A tryptophan on the face of a helix is the landmark of this site on a putative pterin-4-alpha-carbinolamine dehydratase, with a short strand running nearby. The binder is a 93-residue minibinder. Every structure and binding effect described here is computed, not measured.

Target: MAVPELTDAERGALLAAHPQWSLAREGRAIERKFAFADFSEAWGFMNRVALLAEAHDHHPEWFNVYNRVEITLTTHDANPEQRGGLSARDAKMAAAIDALLG

Starting binder: SRAAARRAAEALARRFPGRPVRRAAEYEDDEITVAAGMSGGRAQIYIEVKDPERARERAERLMRRLRAQFERNARRELGRPLPVETEIEYLDR

Here is the predicted structure of the unmutated complex.
């Protein structure tokens, strides 16, 4: 039903643990930008993220131009009045995405 | 840009009018345009070849690579193939 939004302390811990992600949407989302050697490599990465999203039942927002990918994570049900907020689900997905890169 | 992602999604919807994919990406240069997307365990890849005399072989190699990457990732993560719809269109030059 409702998903708890992260406290300020939890948000700080998330960013400390995943320093390549940055705050967005006044702290209600995190985002990371990726660059790859070419479009094919970006496509392969996006395939893996899409499969993670299905497994976690948590789907990031993203877009891609050529070799660049931007991913935004937020949980609608954690703050539906403001189009989402950060939750433990975002932290878990950020960790899984980072693990794809080694 | 976000406009490019929207254009890619619209192009895929026109070429594959069944169930649309939710995540689309675009590549473009002087010779080709690529719209590619995936969701719900399937992919759609459309390549438009603006200069077939110069780019036919490159476009066909790119399609094979993009399809193979998705198929490999699906087998690796799910143990089974997933549907891929593909089309290459060669524009008149």
């Amino acid at each position: 039903m409702a998903v708890p939004e992260l406290t300020d302390a939890e948000r700080g811990a998330l960013l400390a643990a995943h320093p390549q992600w940055s705050l967005a949407r006044e702290g209600r989302a995190i985002e990371r930008k990726f660059a790859f050697a070419d479009f094919s490599e970006a496509w392969g990465f996006m395939n893996r993220v899409a499969l993670l999203a299905e497994a976690h039942d948590h789907h990031p927002e993203w877009f891609n131009v050529y070799n660049r990918v931007e991913i935004t994570l937020t949980t609608h049900d954690a703050n539906p009045e403001q189009r989402g907020g950060l939750s433990a689900r975002d932290a878990k997905m950020a960790a899984a995405i980072d693990a794809l890169l080694g | 840009s976000r406009a490019a992602a929207r254009r890619a999604a619209e192009a895929l919807a026109r070429r594959f009018p069944g169930r649309p994919v939710r995540r689309a990406a675009e590549y473009e240069d002087d010779e080709i345009t690529v719209a590619a997307g995936m969701s719900g365990g399937r992919a759609q890849i459309y390549i438009e070849v603006k200069d077939p005399e110069r780019a036919r072989e490159r476009a066909e190699r790119l399609m094979r690579r993009l399809r193979a990457q998705f198929e490999r990732n699906a087998r690796r993560e799910l143990g089974r193939p997933l549907p891929v719809e593909t089309e290459i269109e060669y524009l008149d030059r």

That tryptophan is the target's Trp43. The binder's sheet and second helix lie against it and its helical neighbours, from Phe39 to Leu51, while the binder's first strand approaches the target's Trp62 to Tyr66. Each round makes swaps in the incumbent, the best design so far.

The first round puts lysine in place of Arg2 and threonine in place of Val34, and predicted affinity decreases. No reliable pose emerges, so only the old contacts offer clues. Arg2 rests on the target's Phe63 and Val34 on its Phe39, where threonine's hydroxyl may be unwelcome.

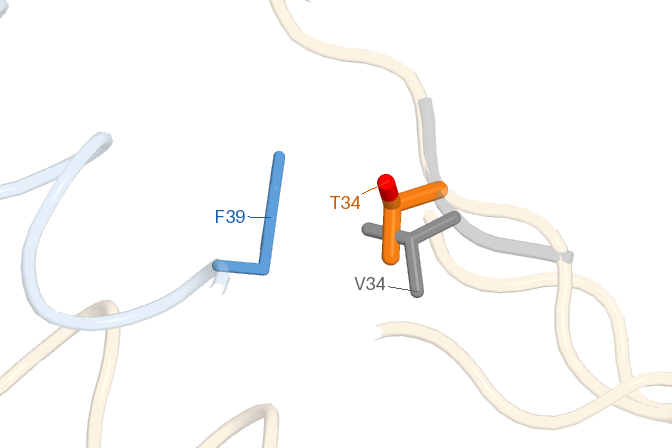
Threonine in place of Val34, overlaid on the earlier pose beside target Phe39, with the old side chain gray, the new orange and the target blue. Here and below, any dashes link polar atoms that lie close in one sampled model; some don't hold up in repeat predictions, and the text doesn't count them.

With leucine in place of Val34, valine in place of Phe70 and glutamate in place of Leu78, the modelled interface deteriorates. The variant cannot be placed with confidence. Valine may be too short to cover the target's Asn47 as Phe70 does, and glutamate brings charge to a greasy contact with the target's Leu51.

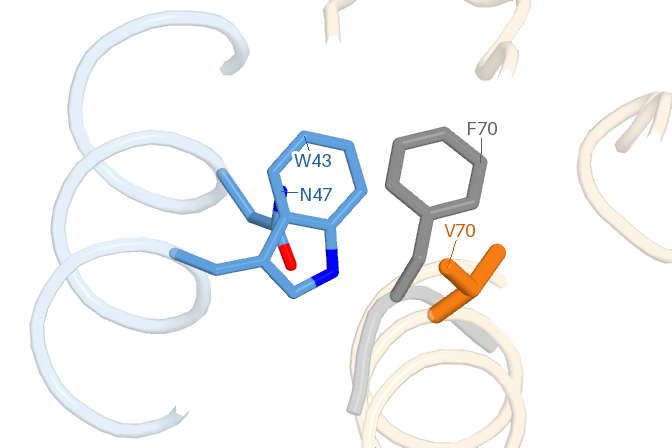
Valine in place of Phe70, overlaid on the earlier pose near target Trp43 and Asn47.

Next come threonine in place of Arg23, tyrosine in place of Ala36 and isoleucine in place of Leu66. The variant is inferior by the score, its docking uncertain. Ala36 and Leu66 both meet the target's Trp43, so added bulk or altered branching could spoil that fit.

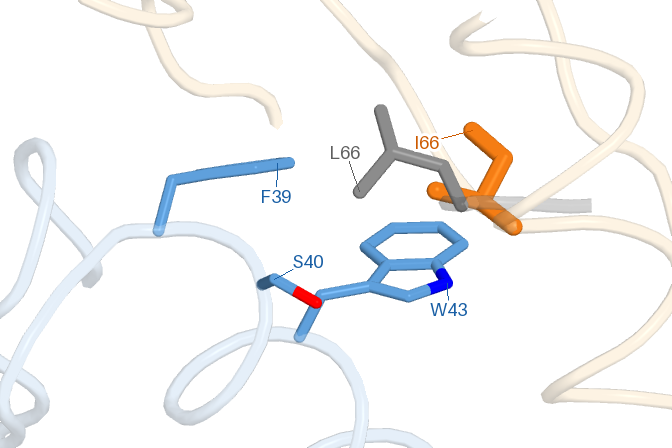
Isoleucine in place of Leu66, with target Phe39, Ser40 and Trp43.

Isoleucine in place of Gly37 and threonine in place of Asn73 lower predicted affinity, and leave the pose unresolved. Gly37 only grazes the target, but Asn73 hydrogen-bonds to the target's Asn47 and Gly44 backbone, an arrangement threonine may not reproduce.

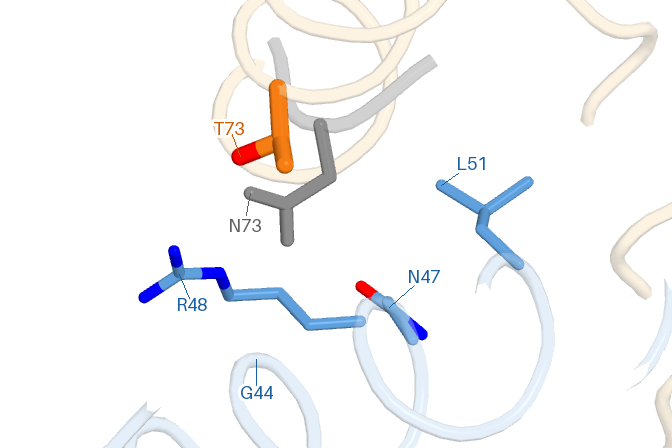
Threonine in place of Asn73, overlaid on the earlier pose by target Gly44, Asn47 and Arg48.

Round five tries leucine in place of both Ile32 and Asn73. The modelled interface deteriorates, again without a dependable pose. Ile32 has no lasting target contact, so suspicion falls on position 73: leucine is about asparagine's size, but its side chain cannot hydrogen-bond.

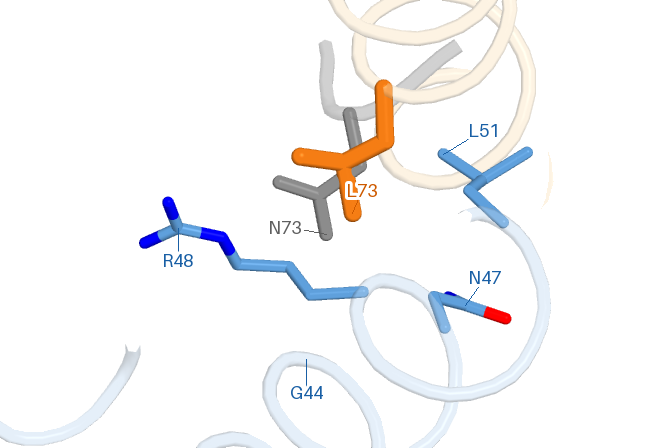
Leucine in place of Asn73, near target Gly44, Asn47 and Arg48.

Aspartate in place of Arg23, tryptophan in place of Ala36 and tyrosine in place of Gly40 give a design inferior by the score. Its placement is unclear. Arg23 bonds to the target's Pro60 backbone and lies on Trp62, roles ill suited to a short acid, while a large ring at binder position 36 may crowd the target's Trp43.

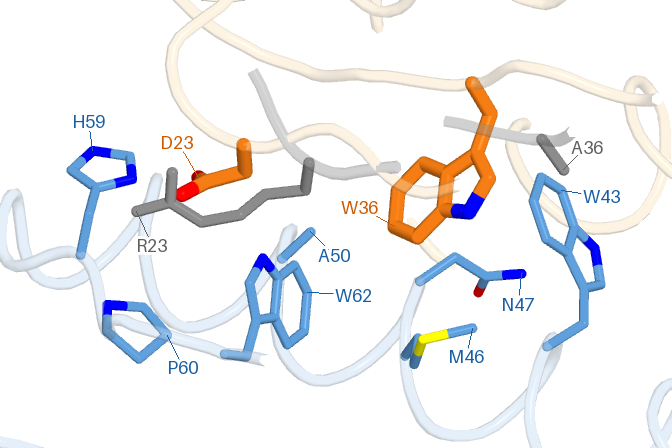
Aspartate in place of Arg23 and tryptophan in place of Ala36, with target Trp43, Pro60 and Trp62.

Given phenylalanine in place of Arg23, glutamate in place of Tyr27 and serine in place of Met38, predicted affinity decreases. No convincing complex forms in the model. Tyr27 covers the target's Phe39 and Tyr66, and Met38 spans its Trp43, Met46, Asn47, Ala50 and Trp62, so smaller polar replacements probably forfeit much packing.

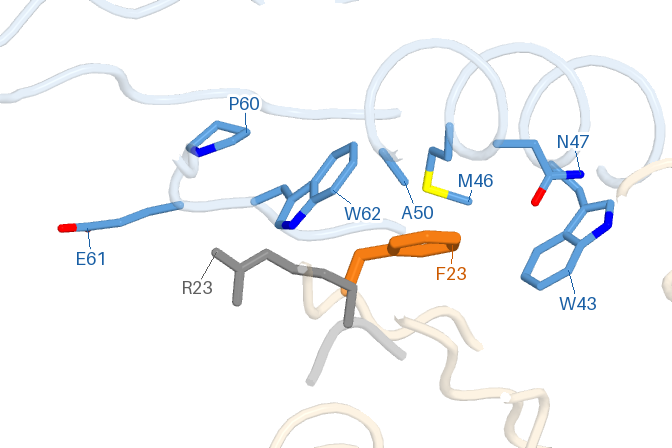
Phenylalanine in place of Arg23, near target Trp43, Met46 and Trp62.

Round eight combines tyrosine in place of Glu28, serine in place of Asn73 and tryptophan in place of Ala74, and the modelled interface deteriorates. The binding geometry is doubtful. Asn73's amide is lost once more, though tryptophan might also collide with the target's Leu51, which Ala74 just brushes.

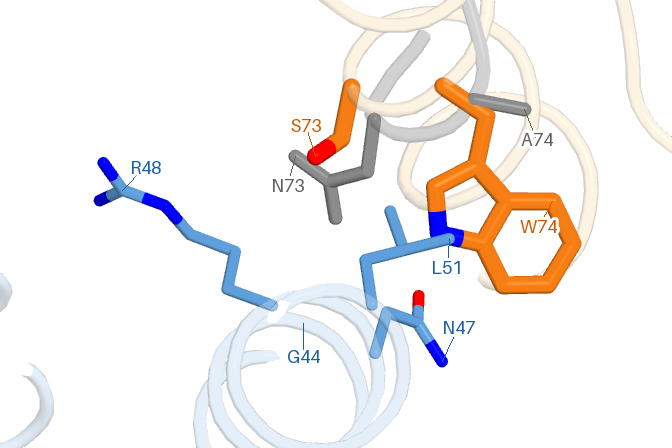
Serine in place of Asn73 and tryptophan in place of Ala74, overlaid on the earlier pose by target Asn47 and Leu51.

With phenylalanine in place of Arg23 and glutamine in place of Glu26, predicted affinity increases greatly. The pose shifts. Position 23 gives up its bond to the target's Pro60 and nestles against Trp43, Met46 and Trp62, a hydrophobic patch well suited to a ring. Where Glu26 made only glancing contact, Gln26 pairs its backbone with the target's Asn64 and Tyr66, much like neighbouring strands in a sheet. Either swap may drive the gain, and both enter the incumbent. Round seven's setback therefore plausibly came from the swaps accompanying Phe23.

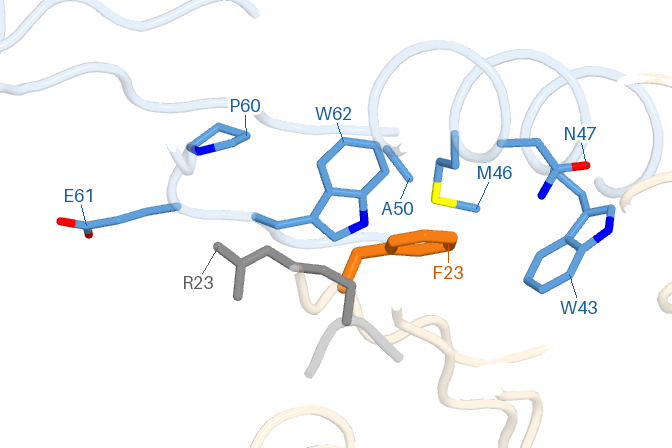
Phenylalanine in place of Arg23, with target Trp43, Met46, Ala50 and Trp62.

Histidine in place of Arg2, valine in place of Ala5, asparagine in place of Tyr27 and proline in place of Arg76 prove far inferior by the score. Position 2 loses a salt bridge to the target's Glu70, gained in round nine, and position 5 leaves the target's Phe63. Asn27 still touches the target's Phe39. Proline removes a like charge near the target's Arg48, but may disrupt the binder's helix.

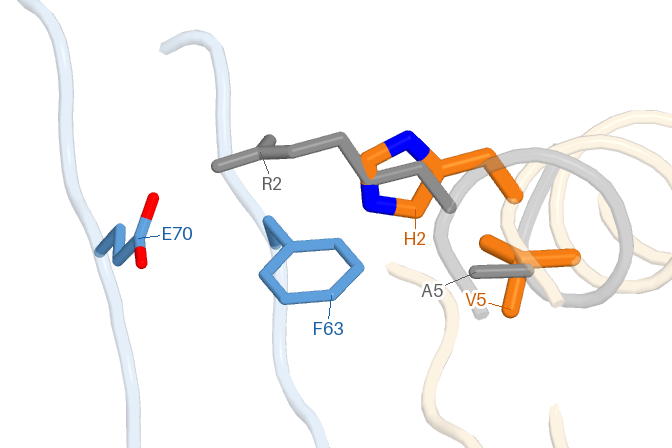
Histidine in place of Arg2 and valine in place of Ala5, with target Phe63 and Glu70.

The modelled interface deteriorates with serine in place of Ala5, glycine in place of Ala24 and valine in place of Leu82. Ser5 adds a hydrogen bond to the target's Asn64 backbone, and the other two positions stay marginal. The contacts do not explain the decline, although glycine may loosen the binder's strand.

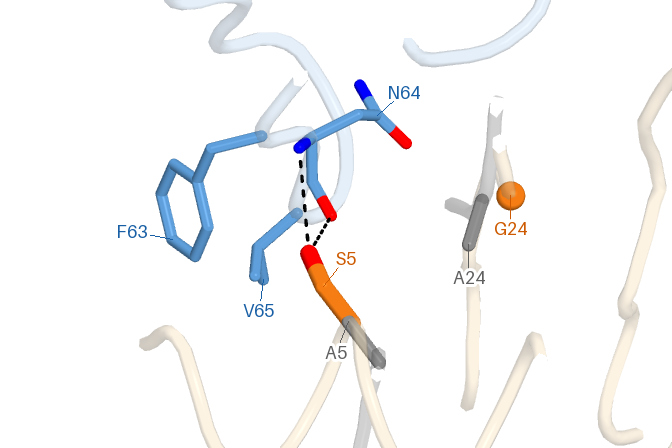
Serine in place of Ala5 and glycine in place of Ala24, beside target Phe63, Asn64 and Val65.

Round twelve brings aspartate in place of Ser39, phenylalanine in place of Gln44 and glutamate in place of Arg65. The modelled interface improves markedly. Arg65 had no stable partner in the incumbent, whereas Glu65 hydrogen-bonds to the target's Ser40, whose hydroxyl suits a carboxylate. Asp39 only skims the target and Phe44 has no persistent contact. Elsewhere, binder Arg22 gains a salt bridge to the target's Glu54 as Arg2 loses its own. Credit cannot be divided, and all three swaps carry forward.

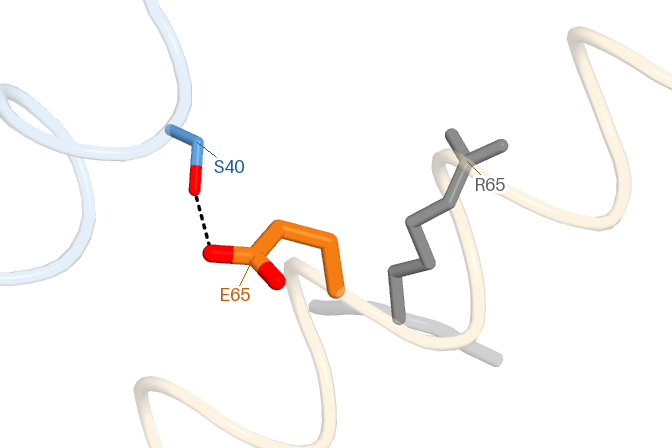
Glutamate in place of Arg65, beside target Ser40.

Serine in place of Ala36 and histidine in place of Gln69 make predicted affinity decrease sharply. His69 keeps glutamine's hydrogen bonds to the target's Ser40 and adds packing on Trp43 and Gly44. Ser36 still meets the target's Trp43, so lost contacts are no explanation; burying a hydroxyl against that ring may be costly.

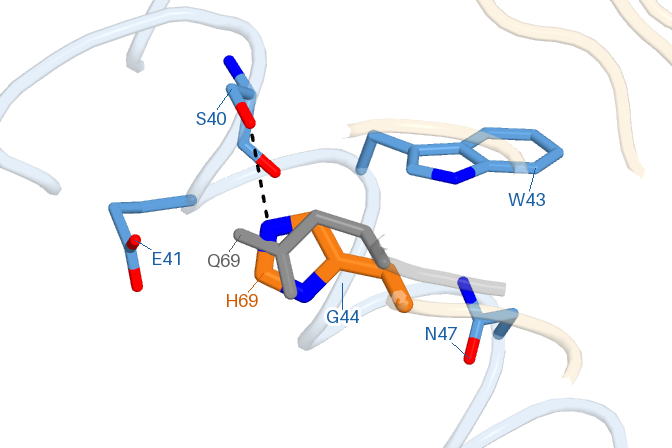
Histidine in place of Gln69, with target Ser40, Trp43 and Gly44.

Histidine in place of Gln69 returns, with leucine in place of Val21, asparagine in place of Gln26 and glycine in place of Ala55. This design is superior by the score and becomes the incumbent. His69 again combines hydrogen bonding with packing, and Asn26 preserves the strand pairing while its side chain bonds to the target's Asn64 backbone. Positions 21 and 55 stay out of steady contact. No swap is isolated, but Ser36 now looks the likelier culprit in the previous round.

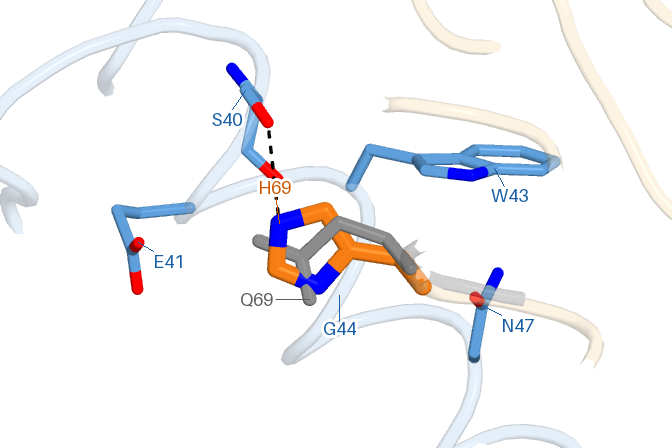
Histidine in place of Gln69, near target Ser40, Glu41, Trp43 and Gly44.

Predicted affinity decreases with isoleucine in place of Ser1 and serine in place of Met38. Ile1 settles onto the target's Phe63 and Val65, but Ser38 abandons methionine's contacts with the target's Asn47, Ala50 and Leu51, and binder Asn26 loses its side-chain bond. The losses apparently outweigh the new packing.

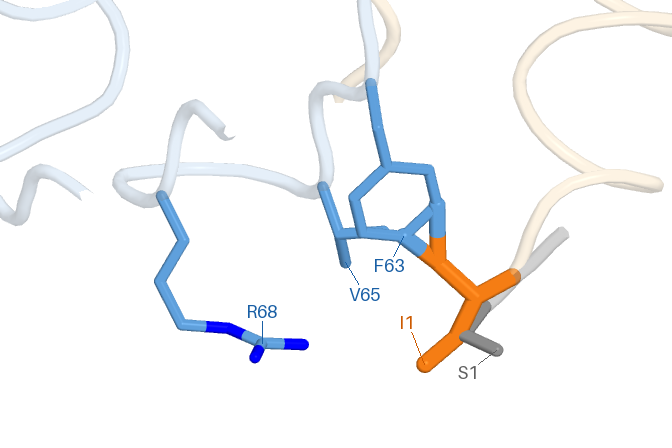
Isoleucine in place of Ser1, with target Phe63, Val65 and Arg68.

Glutamine in place of Asn26, tryptophan in place of Glu28, alanine in place of Val34 and phenylalanine in place of His69 follow, and the modelled interface deteriorates severely. No trustworthy pose remains. Phenylalanine cannot make histidine's hydrogen bonds to the target's Ser40, and alanine offers its Phe39 less surface, but any of the swaps could contribute.

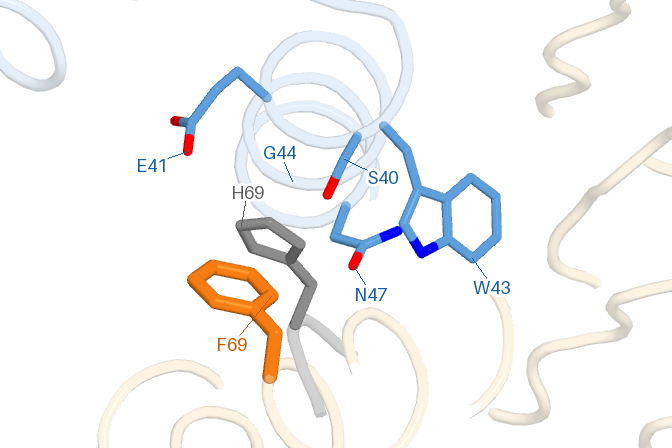
Phenylalanine in place of His69, overlaid on the earlier pose by target Ser40, Trp43 and Gly44.

With valine in place of Ala25, glutamine in place of Asn26 and phenylalanine in place of Tyr27, predicted affinity is essentially unchanged. Val25 keeps the target's Phe39, Met46 and Asn64, and Phe27 its Phe39 and Tyr66, suggesting that tyrosine's hydroxyl is dispensable. Gln26 loses the hydrogen bonds to the target's strand, a cost perhaps offset elsewhere. The incumbent stays.

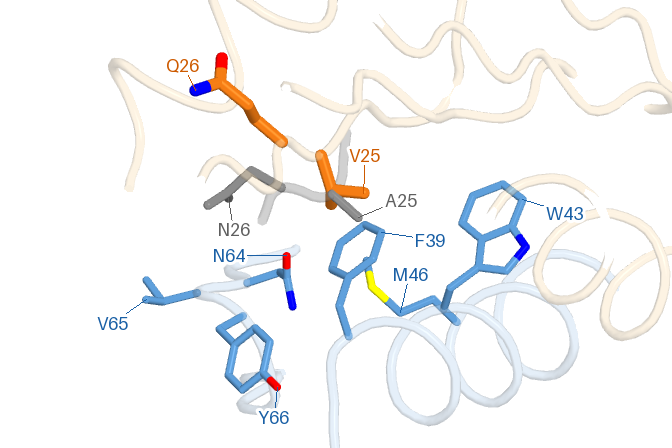
Valine in place of Ala25 and glutamine in place of Asn26, with target Phe39, Met46, Asn64 and Tyr66.

The best design overall comes from round fourteen, far superior to the start by the score and with a confidently modelled interface. It carries Leu21, Phe23, Asn26, Asp39, Phe44, Gly55, Glu65 and His69.

Final binder: SRAAARRAAEALARRFPGRPLRFAANYEDDEITVAAGMDGGRAFIYIEVKDPERGRERAERLMRELRAHFERNARRELGRPLPVETEIEYLDR

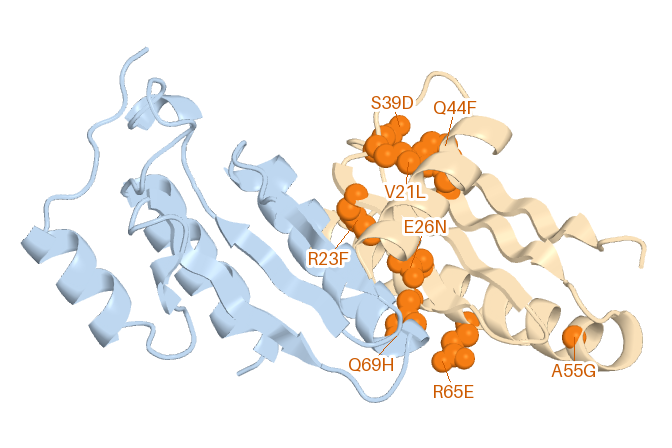
The final complex, target pale blue and binder pale orange, with side chains changed from the start as orange spheres.

The predictions favor a hydrophobic cover for the target's Trp43 and its neighbours: an aromatic ring at binder position 23, small Ala36, Leu66, and a long nonpolar side chain at 38. Over the target's Phe39 they favor Val34 and a ring at 27. Polar partners belong around this core, with binder Asn26 along the target's Asn64 and Tyr66, Glu65 and His69 at its Ser40, Asn73 at its Gly44, and Arg22 opposite its Glu54. Although swaps were only tested in groups, the predictions argue against bulk or a hydroxyl at binder position 36, small polar residues at 27 or 38, proline in the second helix, and giving up hydrogen bonding at 69 or the amide at 73.